The target is a polymerase nucleotidyl transferase domain-containing protein from Actinomycetota, and the chain considered here may be a single domain of it. Its sequence is: MRDEAYGRGREPAGPDRCSPPERLAEVREFLDRLTRWAATREDIVGLLLVGSYARGAARPDSDVDVVLLTADPAPYLTDAAESDTAEFDIAESDIAESGGTWTGWAGELGLGRLVRTRVWGPLTERRYTLVPGLEVEFGIGGPRWARTDPVDPGTRRVVAEGARTLYDPRRVLAELVRRCRP

The binding site spans strands, helices and loops, and mixes hydrophobic side chains with charged ones, many of them arginines. The starting design is a helical minibinder of 72 residues: MTALELFFERAKDAPVASGYIHSQLGPTDEDAREFYRLLREDPGLSPAEFFDRVSPSDLAEAFYDFLKKKRQ

Computed backbone of the complex, before any changes:
């Protein structure tokens, strides 16, 4: 009955389990940071928010789902910890835990631990923690995911089920979204 | 709502995985019904109740693995 989390001490009331305002603010802050970060890089073709957050239907346990399209996916498909020494695994270094985390793009974004990675055709899924109880899932791939000659059926389904453009400097995502309309 | 429709309604919250499953594997309602029969662990749970207890990502991975194995 009661939630052990106990911050405000309230359990969700009904069958509709919407994300609390505090979680939504955390997600908005992250998406703003992600968008600003993308604008500093010449290789990013677009960022597309998808899934439940794009629909305004996120639940307290929902992940943030973002498609990251880049002309150069390889740097985004690997992580290196700064603390790789002969005595420690990369992920468990005292240096990584005490003073540093990821290098490269994940470090620039302040991403937490890599929870999972999996290839789904043209996109590689990488899931990271952000803050306690909140994870982000990136679908990382090249711009061909957003092609419109023709639109890939999987891409069409993703867009049709809810998409919000976060960053689109060359209007690639705008054209994709237009072509996915009935 | 068919079993396949129930799957995608839940799995749309794992959109990268569900989009790929839809386009590349083209599952049928029979596939989804067979998947649920094999995974049913609690007597008395409806498919909708079962799906609410499993994360969208885990559900999508399980269905992908089921389809891949079935098609070997």
């Amino acid at each position: 009955m009661r939630d052990e989390a106990y911050g405000r001490g309230r359990e969700p009331a009904g069958p509709d389990r919407c994300s609390p305002p505090e979680r939504l603010a955390e997600v908005r802050e992250f998406l703003d940071r992600l968008t600003r970060w993308a604008a500093t890089r010449e290789d990013i073709v677009g960022l597309l928010l998808v899934g439940s957050y794009a629909r305004g239907a996120a639940r307290p346990d929902s992940d943030v789902d973002v498609v990251l399209l880049t002309a150069d996916p390889a740097p985004y498909l690997t992580d290196a910890a700064e603390s790789d020494t002969a005595e420690f695994d990369i992920a468990e270094s005292d240096i990584a835990e005490s003073g540093g985390t990821w290098t490269g793009w994940a470090g620039e974004l302040g991403l937490g631990r890599l929870v999972r990675t999996r290839v789904w055709g043209p996109l590689t899924e990488r899931r990271y923690t952000l803050v306690p109880g909140l994870e982000v899932e990136f679908g990382i791939g090249g711009p061909r995911w957003a092609r419109t000659d023709p639109v890939d059926p999987g891409t069409r389904r993703v867009v049709a089920e809810g998409a919000r453009t976060l960053y689109d400097p060359r209007r690639v995502l705008a054209e994709l979204v237009r072509r996915c309309r009935p | 709502m068919t079993a396949l429709e129930l799957f995608f309604e839940r799995a749309k919250d794992a959109p990268v995985a569900s989009g790929y499953i839809h386009s590349q594997l083209g599952p049928t309602d029979e596939d989804a019904r067979e998947f649920y029969r094999l995974l049913r662990e609690d007597p008395g749970l409806s498919p909708a109740e079962f799906f609410d207890r499993v994360s969208p990502s885990d559900l999508a991975e399980a269905f992908y693995d089921f389809l891949k194995k079935k098609r070997q």

The target's strands contribute R116, R118, W120, L123 and R127 to the site, and its helices contribute R55, P153, G154, R157 and E161. Every structure and binding effect described below is predicted by computation, not measured. Each round modifies the baseline, the best design up to that point, and all substitutions are in the binder.

## Round 1: Y20R and Y64Q

Both tyrosines rest against target W120, and Y20 also meets target G121. The prediction marks Y20R with Y64Q as probably a far worse binder, and the baseline stands. The variant cannot be placed reliably on the target. Lost aromatic packing around the tryptophan is a plausible cause, though neither substitution is tested alone.

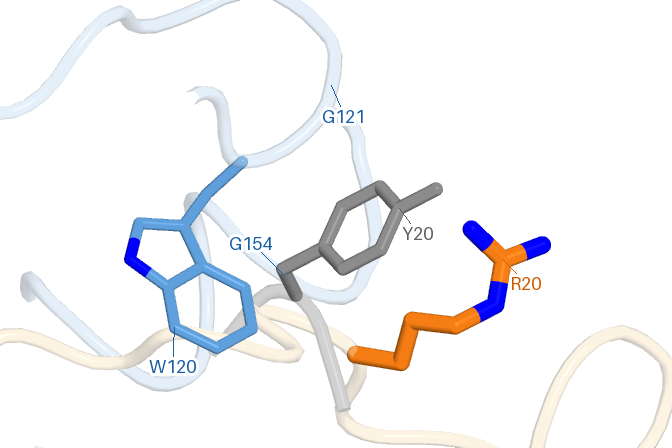
Y20R is overlaid on the baseline pose near target W120, G121 and G154, with the old side chain gray, the new one orange and target residues blue. Dashes in these pictures mark polar contacts in a single prediction; the text counts only contacts that most of the models share.

## Round 2: Y20K, S57A and D58L

Y20 changes together with two helix 5 residues: S57, which hydrogen-bonds to target R127 and E137, and D58, which forms a salt bridge with target R116. For Y20K, S57A and D58L, the model expects binding to fall sharply, and none is kept. No dependable complex emerges, perhaps because ring packing and polar contacts are removed at once.

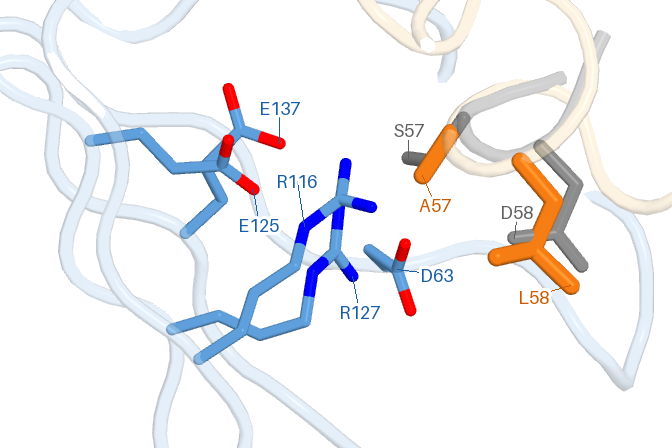
S57A and D58L are shown with target R116, R127 and E137.

## Round 3: D58S

D58S alone replaces the aspartate paired with target R116. Set against the baseline, the variant is predicted to be a much weaker binder and is dropped. Its position on the target is uncertain, so the contacts cannot show whether the lost charge or the serine itself is responsible.

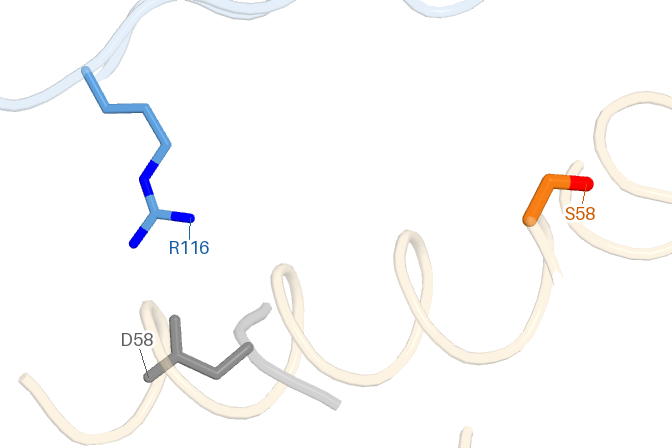
D58S is overlaid on the baseline pose beside target R116.

## Round 4: V16I and D58L

V16I enlarges a helix 2 residue lying against target W120 and L123, while D58L removes the bridge to target R116. In the model, the pair likely ties with the baseline on binding, and the baseline is retained.

I16 keeps the valine's contacts and adds target E137 and G139. L58 makes no lasting contact, and binder S57 loses its bond to target E137. The bridge at position 58 therefore appears dispensable here. Added packing may compensate, or leucine may support the helix better than serine does.

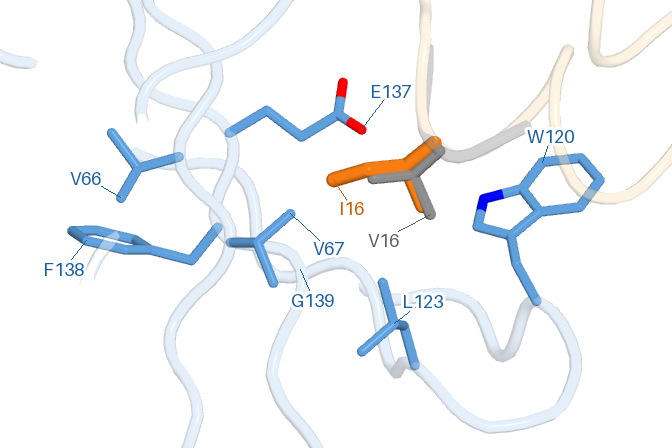
V16I is shown among target W120, L123, E137 and G139.

## Round 5: A17L

A17, in helix 2, sits against target W120. Predicted affinity for the A17L variant goes down, so alanine stays. Leucine still meets the tryptophan, and binder Y20 gains contacts with target W145, G154 and T155, but binder F8, P15 and S57 lose theirs with target R157, V158 and E137, respectively. The added bulk seems to shift the binder unfavorably.

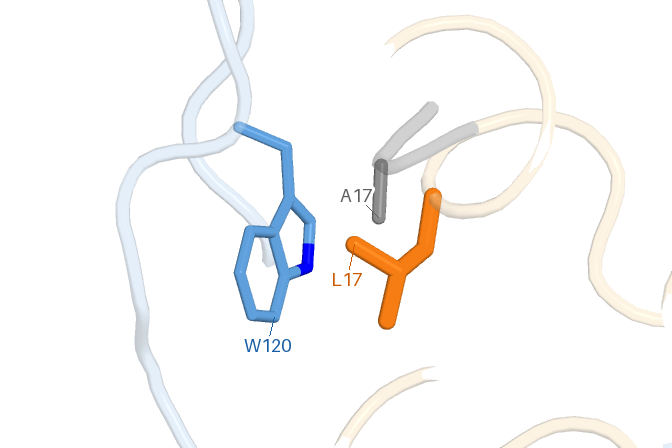
A17L is shown beside target W120.

## Round 6: R10W, P15D and D58Q

Binder R10 lies near the like charge of target R59, P15 nestles against target V50, G51, D65 and V158, and D58 pairs with target R116. With R10W, P15D and D58Q, computed binding is severely impaired, and the variant is discarded. No trustworthy arrangement is found. An aspartate would plausibly be ill suited to the proline's partly hydrophobic, partly acidic surroundings, but its effect is not isolated.

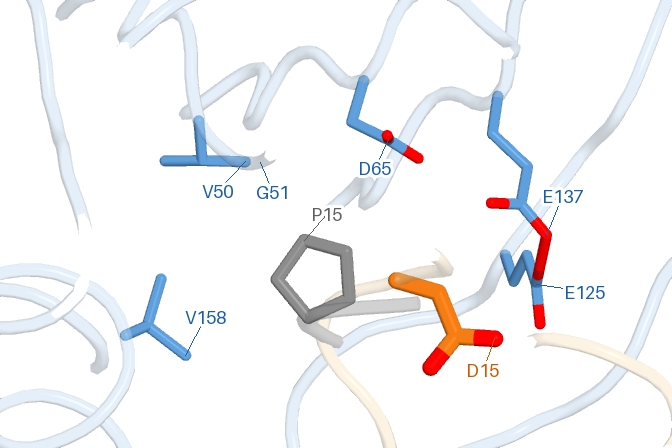
P15D is overlaid on the baseline pose near target V50, G51, D65 and V158.

## Round 7: S23E

S23, in helix 2, touches target P153. By the prediction, S23E is probably a better binder, and it becomes the baseline. The glutamate reaches both P153 and G154 of the target. Binder D58 gains a bridge to target R127, while binder F8 and P15 give up some packing. The longer side chain may fit this surface better, and its charge may suit the arginine-rich site.

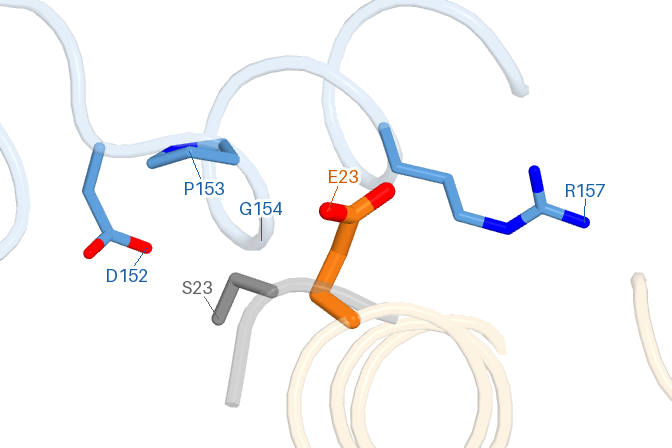
S23E is shown with target P153, G154 and R157.

## Round 8: G19A, Y20H and D65E

In the binder, G19 only grazes target R157, Y20 lies on target W120 and G121, and D65 bridges to target R118. For G19A, Y20H and D65E, the model expects binding to rise, and all are carried forward.

A19 settles against target G154 and R157, H20 keeps the tryptophan contact and hydrogen-bonds to the backbone of target G121, and E65 preserves its bridge. Target R127 exchanges binder D58 for S57 as a partner. The added methyl group and the backbone bond are both plausible contributors, but their shares cannot be separated.

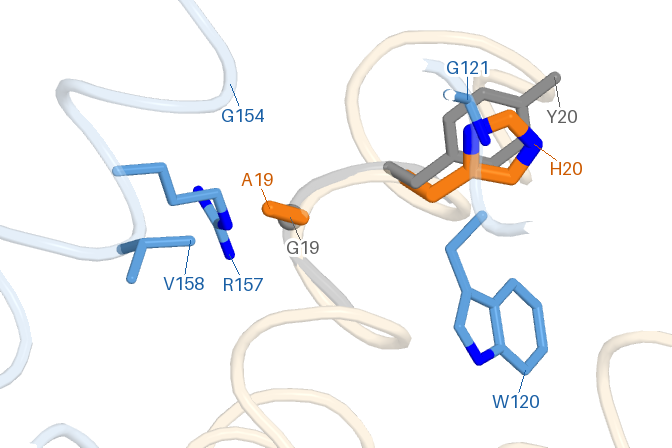
Y20H and G19A are shown with target W120, G121, G154 and R157.

## Round 9: K12Y

K12, in helix 1, lies against target R55 and E161, close to the arginine's positive charge. Compared with the baseline, the K12Y variant is a weaker binder in the model and is set aside. Tyrosine touches the same residues without the like-charge pairing, so the contacts do not explain the loss. Lysine's attraction to target E161 may matter.

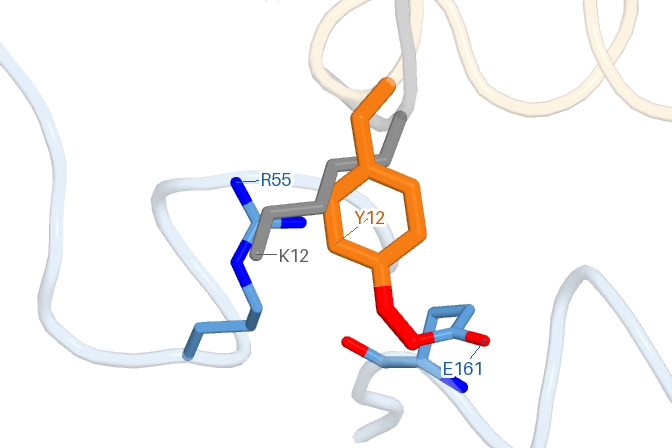
K12Y is shown with target R55 and E161.

## Round 10: L39F and P56A

Neither L39, in helix 3, nor P56, in helix 5, is in regular contact with the target. L39F with P56A likely wins on predicted binding, and both join the baseline. The new residues also make no persistent contact, leaving the gain unexplained by the interface. An effect on the binder's own fold is possible.

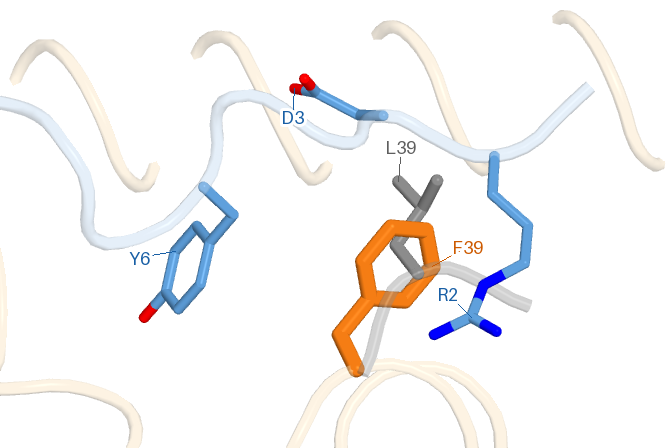
L39F is shown with target R2, D3 and Y6.

## Round 11: H22F, E23L and F50Y

H22 leans on target R157 and hydrogen-bonds to it, E23 touches target P153, and F50, in helix 4, has no consistent target partner. Predicted affinity for the H22F, E23L and F50Y variant drops steeply, so the baseline holds. The binding mode is unresolved. Losing polar groups from helix 2 may be costly, although no single substitution can be blamed.

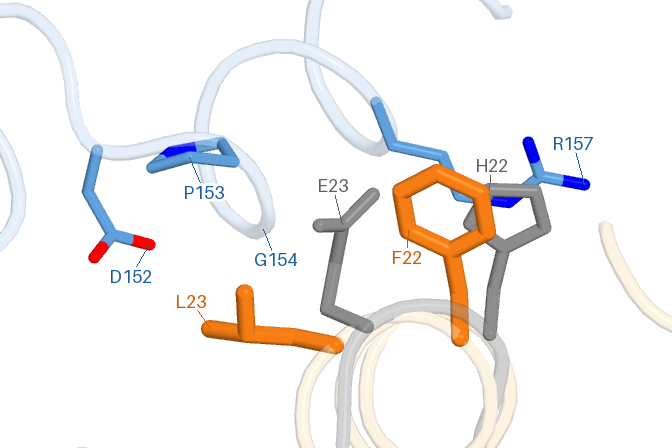
E23L and H22F are shown with target P153, G154 and R157.

## Round 12: L38D and K69V

L38, in helix 3, and K69, in helix 5, make no sustained contact with the target. With L38D and K69V, modelled binding is essentially unchanged, and neither is adopted. The replacements likewise do not engage the target, which may explain the tolerance, although binder P15 regains contact with target D65.

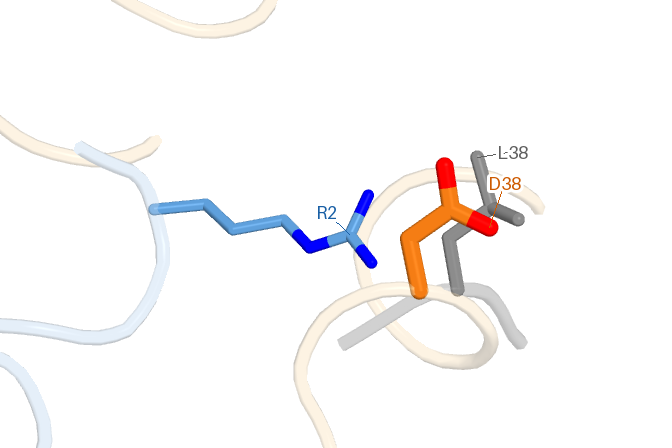
L38D is shown with target R2.

## Round 13: K12Y and L38Q

In the present baseline, K12 rests beside the like-charged target R55, while L38 lies outside the interface. The computation rates K12Y with L38Q as probably a worse binder, and the pair is not kept. Y12 touches target E161 instead, and Q38 finds no target partner. Agreement with round 9 suggests that the tyrosine is responsible.

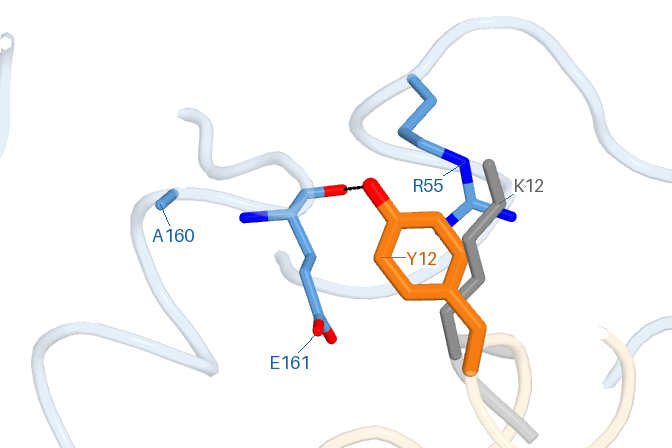
K12Y is shown with target R55, A160 and E161.

## Round 14: A62R and K69N

A62 and K69 both belong to helix 5, and neither holds a target contact. For A62R with K69N, the model expects binding to fall a long way, and the baseline remains. No reliable complex is available to explain this. An arginine among the binder's acidic residues might disturb their pairing with target R116 and R118.

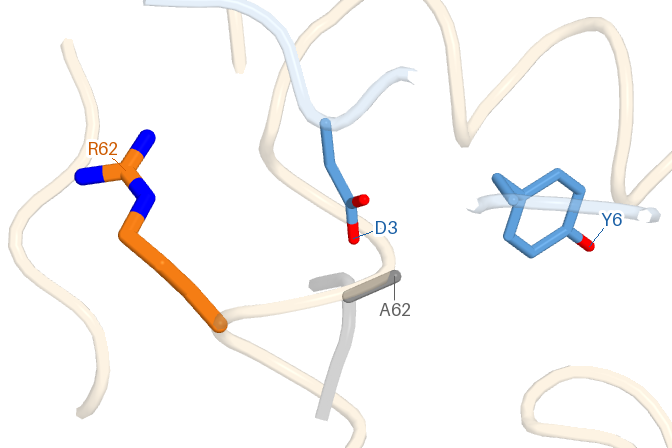
A62R is overlaid on the baseline pose with target D3 and Y6.

## Round 15: A19G and V54F

A19 fits against target G154 and R157, whereas V54 occupies a loop with no regular target contact. Relative to the baseline, the A19G and V54F variant is expected to bind more weakly and is rejected. Glycine merely brushes target R157, and F54 stays off the target. Despite added packing by binder K12 and E23, the methyl group appears to be missed, consistent with round 8, though V54F may contribute.

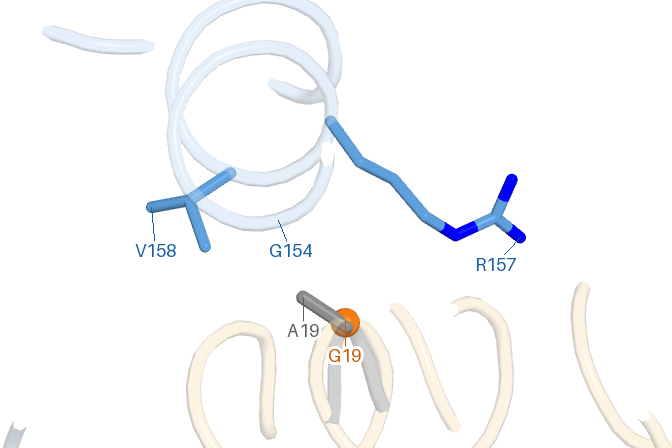
A19G is shown with target G154, R157 and V158.

## Round 16: S18Y

S18, in helix 2, makes only glancing contact with target R157. S18Y likely ties with the baseline on predicted binding and is not carried forward. The tyrosine hydrogen-bonds to target R157 and lies against it and E161. Binder K12 and E23 gain salt bridges, but packing on target R55 and R118 is reduced, so gains and losses may cancel.

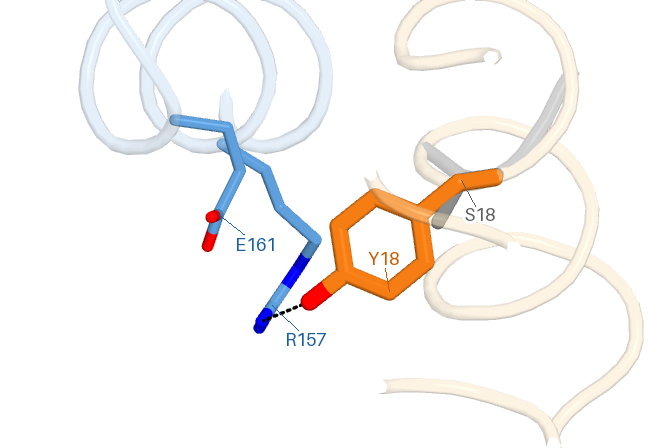
S18Y is shown with target R157 and E161.

## What the predictions favor

The best design carries G19A, Y20H, S23E, L39F, P56A and D65E. It is predicted to bind far better than the start, with a confidently modelled interface. Its sequence is: MTALELFFERAKDAPVASAHIHEQLGPTDEDAREFYRLFREDPGLSPAEFFDRVSASDLAEAFYEFLKKKRQ

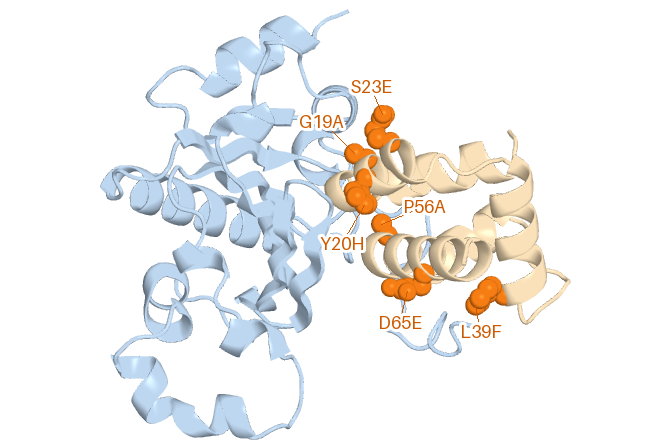
The final complex is shown with the target pale blue, the binder pale orange and side chains that differ from the start as orange spheres.

Binder helix 2 supplies most of the packing. The predictions favor P15 against target V50 and G51, and a cluster around target W120 made of a branched hydrophobic residue at 16, alanine at 17, a ring at 20 and Y64 from helix 5. Along target P153, G154 and R157, they favor alanine at 19, a hydrogen-bonding histidine at 22 and glutamate at 23. Several of these preferences rest on combined substitutions.

Polar and acidic groups meet the surrounding arginines: binder D13 pairs with target R55, D52 with R59, S57 with R127, D58 with R116, and E61 and E65 with R118. The predictions most directly disfavor leucine at 17, tyrosine in place of K12 and serine at 58. More tentatively, they disfavor aspartate at 15, glycine at 19, long basic side chains at 20 or 62, and hydrophobic replacements at 22 and 23.